# Fitting an antibody to a greasy patch with a charged edge

How do you cover exposed hydrophobic side chains when a run of glutamates lies right beside them? Greasy groups favor burial, while carboxylates give up water reluctantly. That is the problem posed by our target, an ArnR1-like winged helix-turn-helix domain-containing protein.

Here is its sequence: MRRSKLEMYIDILEVLSMKGPLKLTHIMYRSNVNCNVLKDQLEFLIKNNMVEERILRREKIVYAISQRGITVLKTFREIKSVFPEEESNQLPPL

And here is our starting antibody Fv: VH: QVHLVQSGSELKKPGASVKVSCKASGYTSNTKFIKWVRQAPGQGLEWMGWIFPLIGVGAYAQGFTGRFVFSLDTSVDTAFLEISSLKTEDTGIYYCATVLYTTSSSSSDDIKISEVWGRGTLVTVSS VL: QSVLTQPPSASGTPGQSVNISCSGSSSNIGNRYVYWYQQLPGTAPKLLIYRNNNRPSGVPDRFSGSKSDTSASLAISGLRSEDEADYYCATYLNGFFRQLFGGGTKLTVL

In silico complex, binder last:
């Protein structure tokens, strides 16, 4: 079954939370989202202050999870622990 | 305490649109998601999807990914369901429900879940 | 497709017990929490049982849930006429992103 937009947003936030700031191509590989879709998804996350676009030296662009993004992710992890996929597959505590 | 007030009955013709509202009184930050459930006359409950207030994005059940749109206006604590291109088979009662839970700091066995349901909005689609 | 199967009807007499069954598969009831809803005539559904056998505040302890293998059961002891309602079992699929309802059971209290 294909991932919903919501699932893709959460997967992107998970990747950035675990790996720290990443370039577009690294997010693409780790979240398994193609380039065109990922650009649209990042645009939404940036507009909603869940992801920050950072310009490093030599004009390199990386994307980092914001404090609001961390809050969203923690809330989803909590919901998954209350409504787990399987009785034995509970998520870690928040 | 959360209380949901849904908009009144709607009588529509095929091809029209309808927008059902679900206003919370006493909304709290504890509202985690809002679900929409349809019940056709004399039939069982059918889950339509969720909207997640924290980011304002819905997830839709298969069969509800086209003509059905969930939205949220946080300035007035109101969720909306919009149905376009109405068909006679869209006739039914549409419920909104907010899902609440609490957890203990030390044990998953202390999870408490509750739901608050609106009274439902009857939508009748008839030529 | 996942399906939760309930008998279309059940009946009992005041003061007795009744069980309402919900049959599924290893991919729904077998490894997932079961929820039960009560819908009194002309009213919205109400959450009756969550996570197999827990009652929300305000639900009397004469309502209880259980499951074994790929089946779940709602037990109602001390049956009352006001228990006459439709009862639905449910599970969440794909985590919390999908909810699956059973077809419902109409309970008649004679």
């Amino acid at each position: 079954m294909r991932r919903s937009k919501l699932e893709m947003y959460i997967d992107i936030l998970e990747v950035l939370s675990m790996k720290g700031p990443l370039k577009l191509t690294h997010i693409m590989y780790r979240s398994n989202v193609n380039c065109n879709v990922l650009k649209d998804q990042l645009e939404f996350l940036i507009k909603n202050n869940m992801v920050e676009e950072r310009i490093l030296r030599r004009e390199k662009i990386v994307y980092a999870i914001s404090q609001r993004g961390i809050t969203v992710l923690k809330t989803f992890r909590e919901i998954k622990s209350v409504f787990p996929e399987e009785e034995s597959n509970q998520l870690p505590p928040l | 305490q959360v209380h949901l007030v849904q908009s009144g009955s709607e009588l529509k013709k095929p091809g029209a649109s309808v927008k059902v509202s679900c206003k919370a009184s006493g909304y709290t930050s504890n509202t985690k998601f809002i679900k929409w459930v349809r019940q056709a006359p004399g039939q069982g409950l059918e889950w339509m999807g969720w909207i997640f207030p924290l980011i304002g994005v819905g997830a839709y059940a298969q069969g509800f990914t086209g003509r059905f749109v969930f939205s949220l206006d946080t300035s007035v604590d109101t969720a909306f369901l919009e149905i376009s291109s109405l068909k006679t088979e869209d006739t039914g009662i549409y419920y909104c429900a907010t899902v609440l839970y609490t957890t203990s700091s030390s044990s998953s066995d202390d999870i408490k879940i509750s739901e608050v349901w609106g009274r439902g909005t009857l939508v009748t689609v008839s030529s | 497709q996942s399906v939760l199967t309930q008998p279309p009807s059940a009946s009992g007499t005041p003061g007795q017990s009744v069980n309402i069954s919900c049959s599924g598969s290893s991919s729904n009831i077998g490894n997932r929490y079961v929820y039960w809803y009560q819908q009194l005539p002309g009213t919205a559904p109400k959450l009756l049982i969550y996570r197999n056998n827990n009652r929300p505040s305000g639900v009397p302890d004469r309502f209880s849930g259980s499951k074994s293998d790929t089946s779940a059961s709602l037990a109602i002891s001390g049956l009352r006429s006001e228990d006459e309602a439709d009862y639905y079992c449910a599970t969440y699929l794909n985590g919390f992103f999908r909810q699956l309802f059973g077809g419902g059971t109409k309970l008649t209290v004679l």

Every structure and outcome here is a computed prediction, untested by experiment. HC and LC mark the binder's heavy and light chains, each numbered sequentially; residues without a chain label are the target's.

At the start, the HC loops lie across the target's helices, around L6, V72, I79 and V82, while LC reaches F76, F83 and the acidic loop beyond. A script makes each candidate by editing the best design so far, which we call the template.

## HC F33L and LC Y35H

HC F33 rests against target I79 and F83, while LC Y35 grazes V82 and F83. If the binder undergoes these edits, its complex is predicted to form about as readily, so the template stays.

The leucine keeps only I79, and the histidine has no steady partner. Neither original ring seems essential.

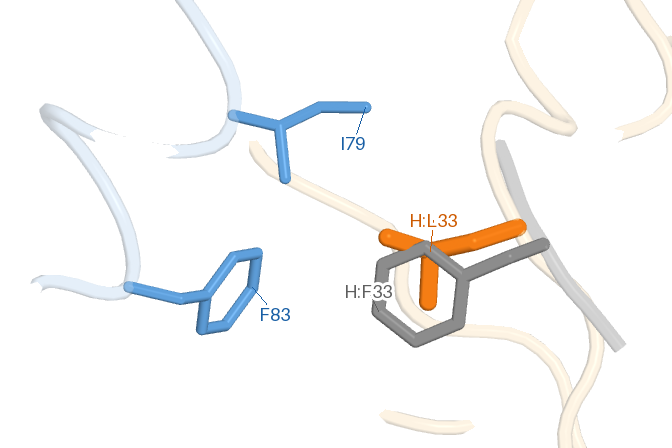
HC F33L beside target I79 and F83, with the old side chain gray, the new one orange and target residues blue. Only one of the repeated predictions is pictured each time, with dashes for its possible hydrogen bonds; the description keeps to bonds found in a majority of the models.

## HC F33I+Y101W and LC F97M

Again HC F33 starts on target I79 and F83. HC Y101 hydrogen-bonds to E78 and touches I79, V82 and F83, and LC F97 meets F76. The computed binding call is a gain, and this becomes the template.

The isoleucine holds I79, the tryptophan keeps the tyrosine's partners except F83, and the methionine moves to L6 and E7. An indole offers a broad face while still donating a hydrogen bond, which may help, but no edit is isolated.

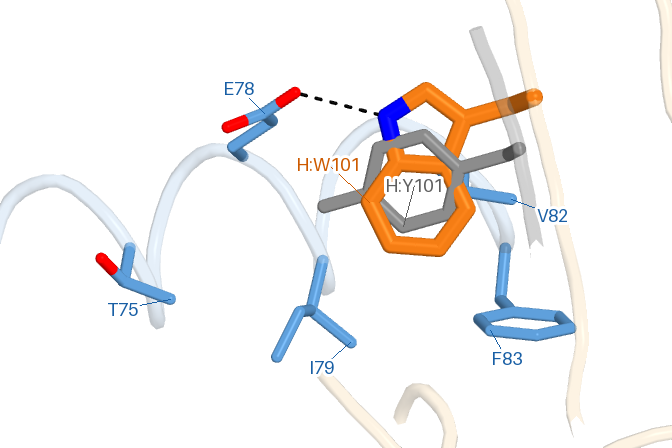
HC Y101W among target T75, E78, I79, V82 and F83.

## HC G58P and LC N94G+F96I

LC F96 spans target F76, I79, K80 and F83. LC N94 brushes E7 and E85, and HC G58 has no stable contact. This variant's predicted binding underperforms the template.

The isoleucine retains just I79 and F83, the glycine skims E85, and the proline finds no partner. Reduced coverage or altered backbone flexibility could contribute.

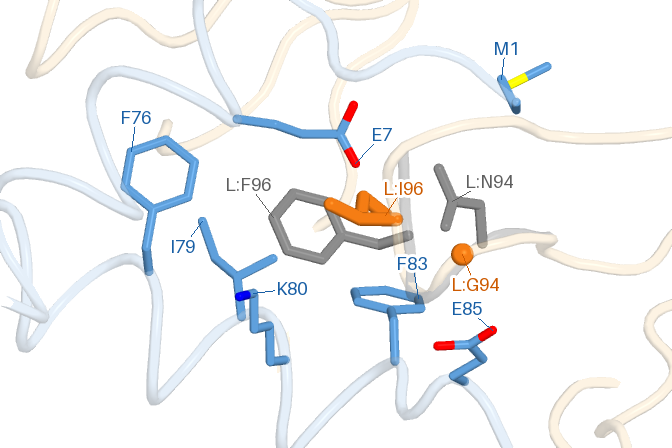
LC N94G+F96I with target residues including E7, F76, I79, K80, F83 and E85.

## HC V99L+W101R and LC F96E

HC V99 touches target F83, HC W101 covers E78, I79 and V82, and LC F96 lies among F76, I79, K80 and F83. With these edits, the binder is expected to bind far less avidly.

The leucine adds V82, but the arginine hardly reaches E78 and the glutamate ends up at S4. Replacing two rings with charges probably leaves the hydrophobic patch poorly covered.

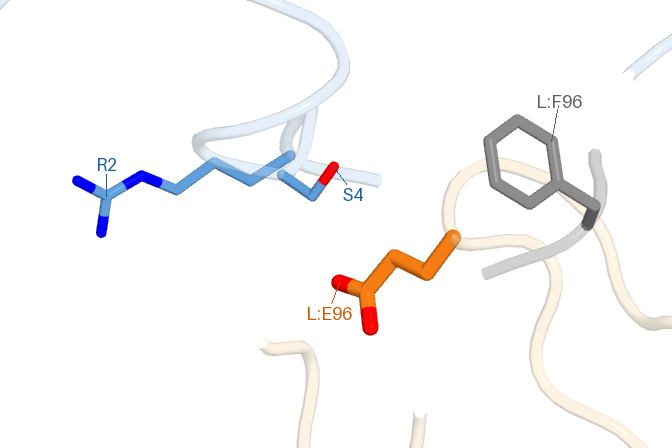
LC F96E near target R2 and S4, with the old binder laid onto the new pose.

## HC F52W+L54A and LC N52R

HC F52 contacts target L6 and I79, HC L54 lies along T71, V72 and T75, and LC N52 hydrogen-bonds to E86. Were the binder to take on these edits, the modelled result would be a large loss of binding.

Yet the tryptophan touches more residues, and the arginine forms a salt bridge with E87. The alanine keeps a backbone hydrogen bond to R68 but loses the leucine's packing, and LC R51 loses its hydrogen bonds to the target backbone. Those losses may outweigh the additions.

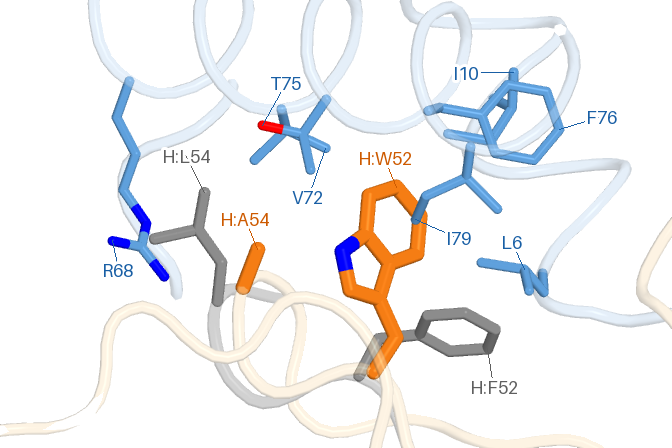
HC F52W+L54A with target L6, I10, R68, V72, T75, F76 and I79.

## HC L54T and LC Y35L+G95E

HC L54 covers target T71, V72 and T75 and hydrogen-bonds to R68. LC Y35 skims V82 and F83, and the LC G95 backbone hydrogen-bonds to E85. After these edits, the complex is predicted to form much less readily.

Both hydrogen bonds disappear. The threonine only grazes T75, the glutamate only grazes E7, and the new leucine has no steady contact. Threonine may be too short and polar here, and glutamate may be unwelcome among the target's acids.

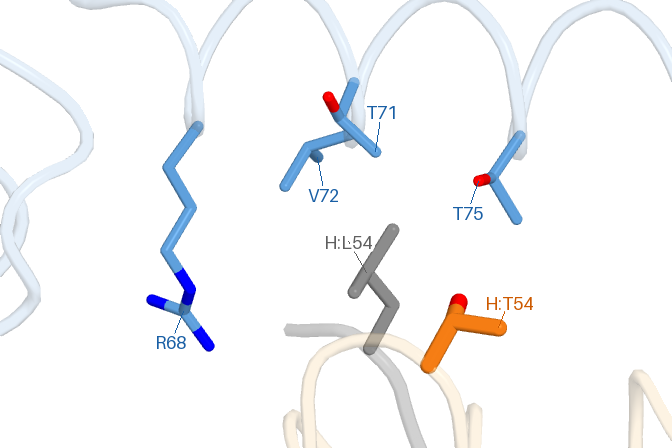
HC L54T beside target R68, T71, V72 and T75.

## LC Y33F+Y35F+Y92M

LC Y33 sits on target P84 and E86, LC Y35 lightly touches V82 and F83, and LC Y92 leans on F83. The predicted call is a loss.

LC F33 meets P84 and E87, and the other two both contact F83, while LC R51 lets go of S81 and P84. Removing three hydroxyls may disturb this polar edge, though the contacts give no clear cause.

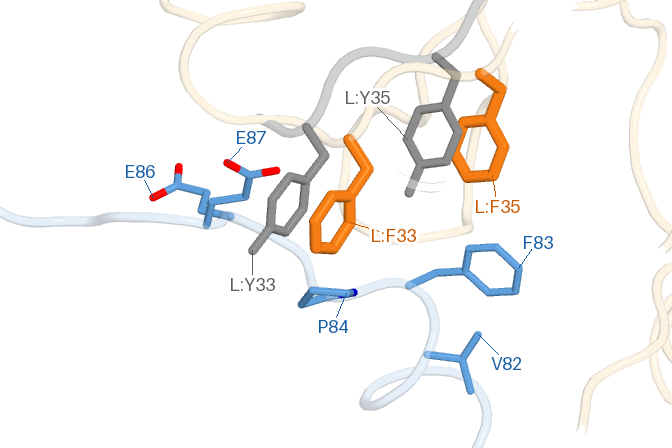
LC Y33F+Y35F with target V82, F83, P84, E86 and E87.

## HC L54M and LC Y33F

We return to HC L54, on target T71, V72 and T75, and LC Y33, on P84 and E86. This variant's computed binding roughly parallels the template, which we keep.

The methionine preserves V72, T75 and the backbone bond to R68, and the phenylalanine covers P84 through E86. A long hydrophobic side chain and a plain ring apparently suffice, so the previous loss more likely involves its other edits.

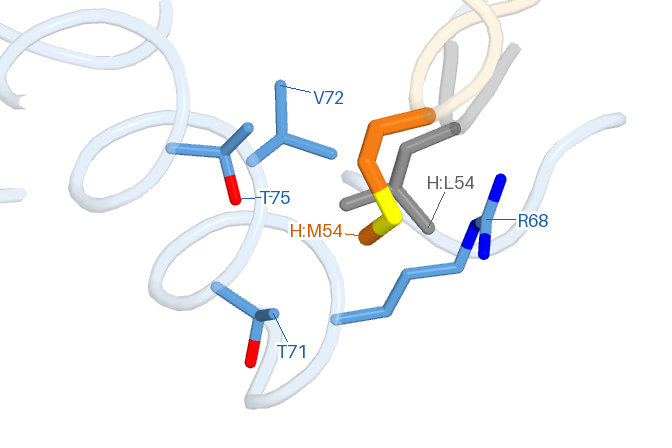
HC L54M beside target R68, T71, V72 and T75.

## HC W50F and LC Y35L+F96I

HC W50 and LC Y35 make only glancing contact around target F83, whereas LC F96 engages F76, I79, K80 and F83. With these edits, the prediction is that the binder binds less avidly.

HC F50 reaches L6, LC L35 has no lasting contact, and LC I96 keeps I79 and F83. LC R51 loses S81, V82 and P84, so the cost may be partly indirect.

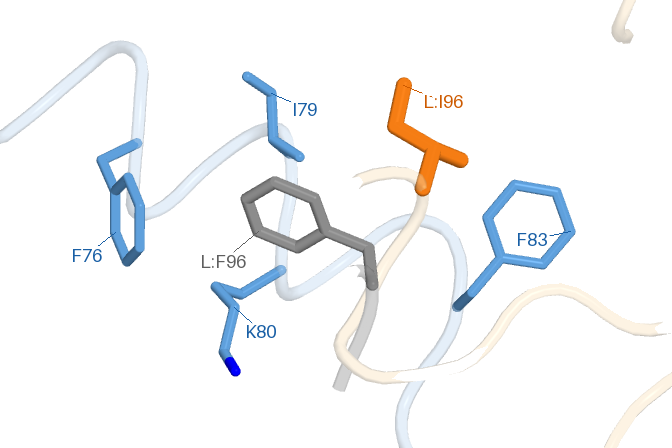
LC F96I among target F76, I79, K80 and F83.

## HC P53V+I111V and LC F96I

HC P53 has no steady partner, HC I111 touches target V82, and LC F96 again spans F76, I79, K80 and F83. Were the binder to take on this set, the predicted result would be improved binding. This is our new template.

The pose shifts. LC I96 holds F76, I79 and K80, HC V111 keeps V82, and HC V53 stays out of contact, but neighboring HC F52 gains V72 and T75. Perhaps removing the proline lets that loop resettle. Since LC F96I also appears in two losing candidates, its company seems to matter.

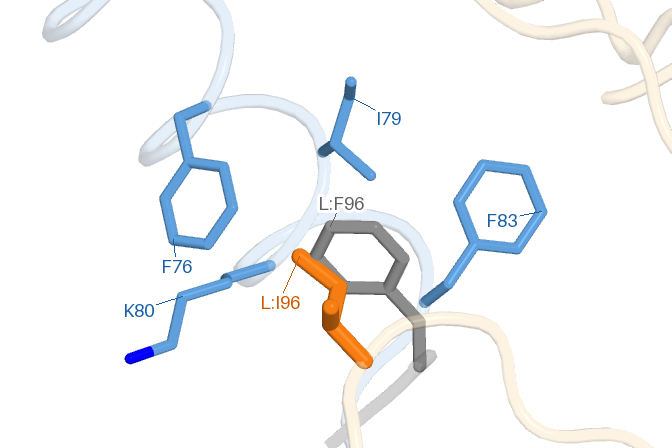
LC F96I with target F76, I79, K80 and F83.

## HC F52V and LC Y92F+L93I

HC F52 now bridges target L6, V72, T75, F76 and I79. LC Y92 contacts F83, and LC L93 brushes E85. If the binder undergoes these edits, the complex is expected to form less readily.

LC F92 keeps F83 and LC I93 has no stable contact, while the valine scarcely reaches L6. Losing the bridging ring is the likeliest explanation.

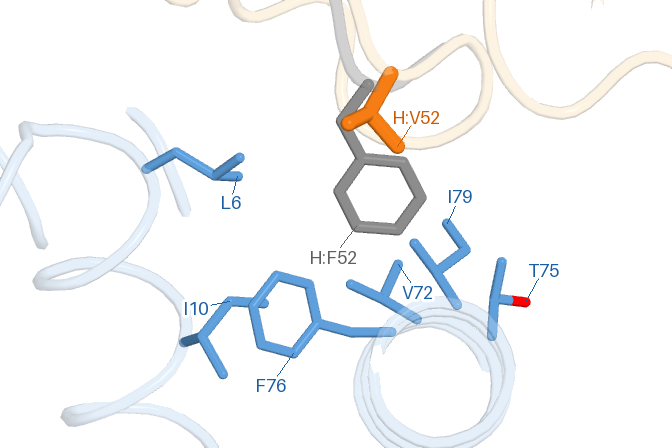
HC F52V facing target L6, I10, V72, T75, F76 and I79.

## HC F52V and LC Y92W+L93Y

The same positions change: HC F52 across the target's helices, LC Y92 on F83, and LC L93 near E85. The computed call is a large loss.

In a shifted pose, the valine skims L6 and I79, the tryptophan stays on F83, and the tyrosine has no steady partner. Extra bulk beside F83 may compound the missing HC ring.

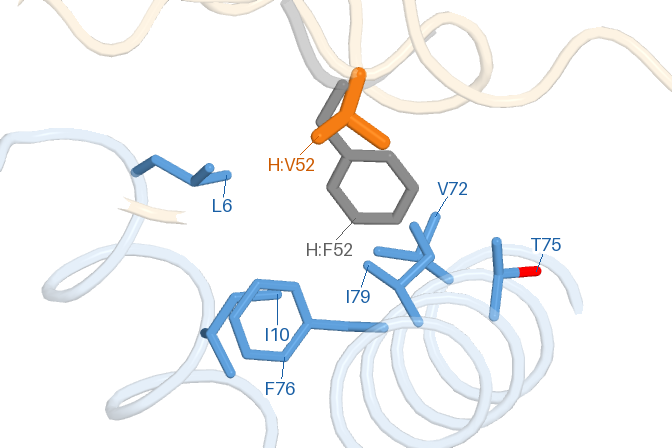
HC F52V with target L6, I10, V72, T75, F76 and I79.

## HC G58P and LC L93Y

HC G58 makes no consistent contact, and LC L93 only grazes target E85. This variant's predicted binding outperforms the template, and we carry both edits forward.

The proline merely brushes L6, and the tyrosine E85, so direct contacts explain little. But the pose shifts: HC I33 gains F83, HC W50 gains F76 and HC L54 regains T71, while HC I55 gives up L6, Y9 and F44. Each edit has appeared in a losing candidate, so any reseating benefit probably depends on context.

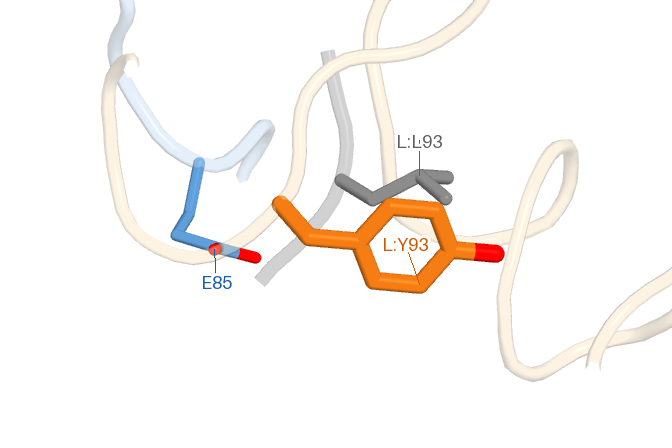
LC L93Y beside target E85.

## HC F52P and LC R32G+I96L

HC F52 bridges the target's helices, LC R32 forms a salt bridge with E85, and LC I96 now rests on F83. With these edits, the modelled binder binds much less avidly.

The proline keeps only L6 and F76, the glycine cannot pair with E85, and the leucine moves to E7 and F76. Giving up both central packing and a charge pair plausibly explains it.

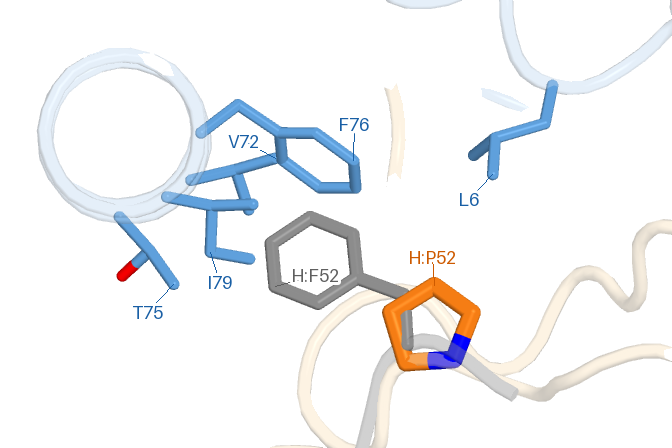
HC F52P facing target L6, V72, T75, F76 and I79.

## HC I55V and LC Y33S+Y92R

HC I55 touches target M50 and V72, LC Y33 covers P84 and E86, and LC Y92 meets F83. Were the binder to take on these edits, the expected result would be a steep loss of binding.

The valine adds F44. The serine trades the ring's packing for a hydrogen bond to E87, and the arginine brings a charge up against F83. The LC edits look the more costly.

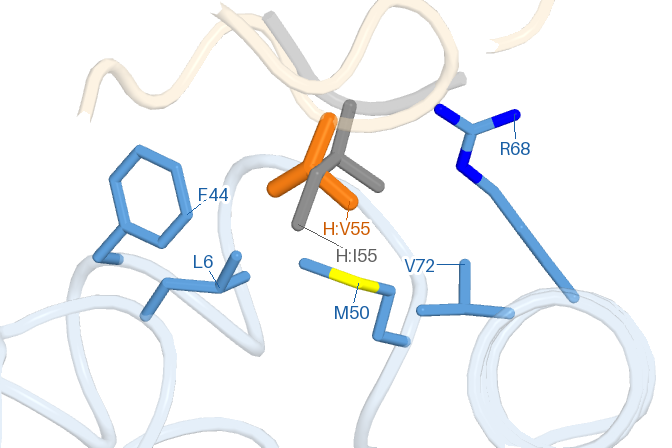
HC I55V among target L6, F44, M50, R68 and V72.

## HC I113W and LC Y33N

HC I113 sits against target V82, and LC Y33 against P84 and E86. If the binder undergoes this pair, its complex is predicted to form far less readily.

The tryptophan adds F83, but the asparagine hardly meets P84, and LC R32 loses its salt bridge. The loop may need a ring against it, or the tryptophan may crowd its neighbors.

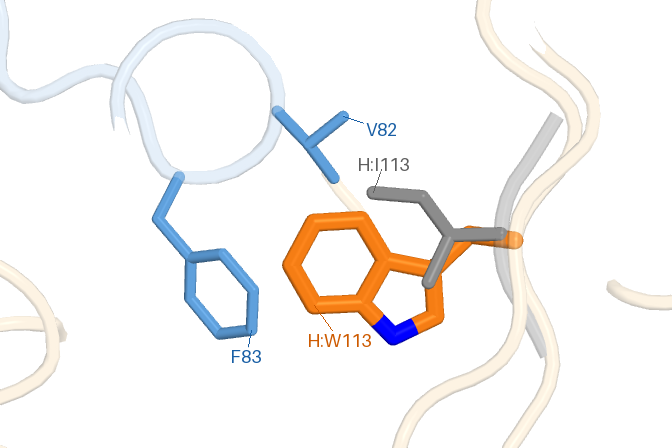
HC I113W beside target V82 and F83.

## HC F52N and LC G30S+N52S

HC F52 covers target L6, V72, T75, F76 and I79. LC G30 skims E86, to which LC N52 hydrogen-bonds. The modelled binding call is a heavy loss.

The pose shifts, HC N52 and LC S30 find no steady partners, and LC S52 just grazes E87. A small amide is probably a poor substitute for a buried ring, and the lost hydrogen bond may add to the cost.

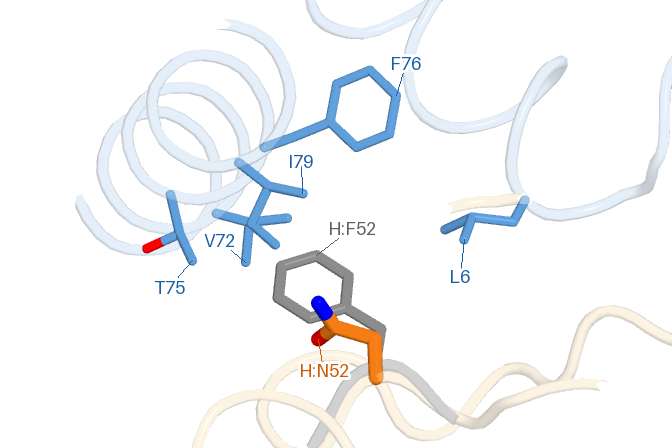
HC F52N with target L6, V72, T75, F76 and I79.

## HC V99L and LC I96F

HC V99 and LC I96 both touch target F83. This variant's predicted binding falls far below the template's.

The leucine keeps F83, but the pose shifts, the restored phenylalanine lands on E7, F76 and K80, and LC N94 loses its hydrogen bond to E7. Two larger side chains may overfill this arrangement, though we cannot separate their effects.

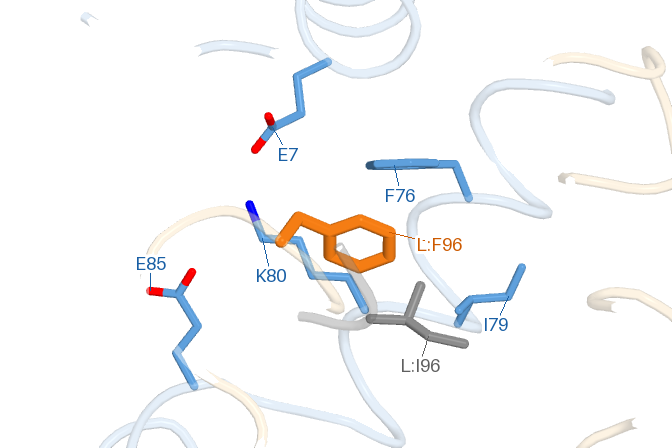
LC I96F near target E7, F76, I79, K80 and E85, with the old binder laid onto the new pose.

## What this target wants

The best design is the template carrying HC F33I+P53V+G58P+Y101W+I111V and LC L93Y+F96I+F97M. It is predicted to bind far better than the start, with a confidently modelled interface.

Here is its sequence: VH: QVHLVQSGSELKKPGASVKVSCKASGYTSNTKIIKWVRQAPGQGLEWMGWIFVLIGVPAYAQGFTGRFVFSLDTSVDTAFLEISSLKTEDTGIYYCATVLWTTSSSSSDDVKISEVWGRGTLVTVSS VL: QSVLTQPPSASGTPGQSVNISCSGSSSNIGNRYVYWYQQLPGTAPKLLIYRNNNRPSGVPDRFSGSKSDTSASLAISGLRSEDEADYYCATYYNGIMRQLFGGGTKLTVL

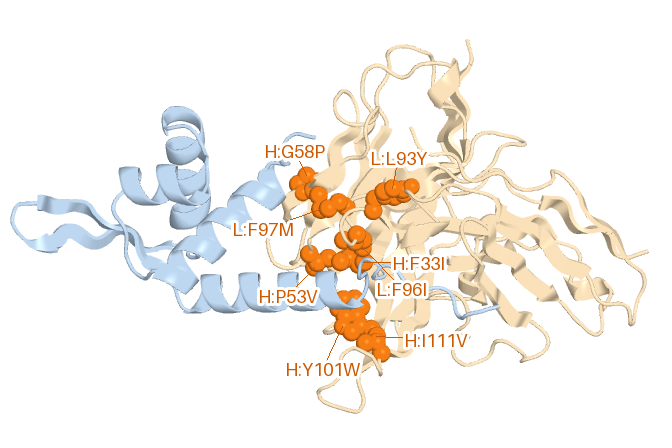
The whole final complex, with the target pale blue, the binder pale orange and side chains that differ from the start as orange spheres.

Because the edits come in groups, our lessons are inferences. Over the target's helices, the predictions favor phenylalanine at HC 52, leucine or methionine at HC 54, and a hydrogen-bonding aromatic at HC 101, beside E78. Around target F83, they favor LC Y92 with, in the final pose, the modestly sized HC V99 and LC I96.

Along the acidic loop, they favor a ring at LC 33 against P84, LC R32 paired with E85, and hydrogen bonds from LC N52 to E86 and from LC R51 to the backbone of S81 and V82.

They disfavor charges on the greasy patch, small or polar replacements at HC 52, HC 54 and LC 33, and extra bulk crowded around F83. In these predictions, the target wants a snug hydrophobic center with polar partners kept at its edge.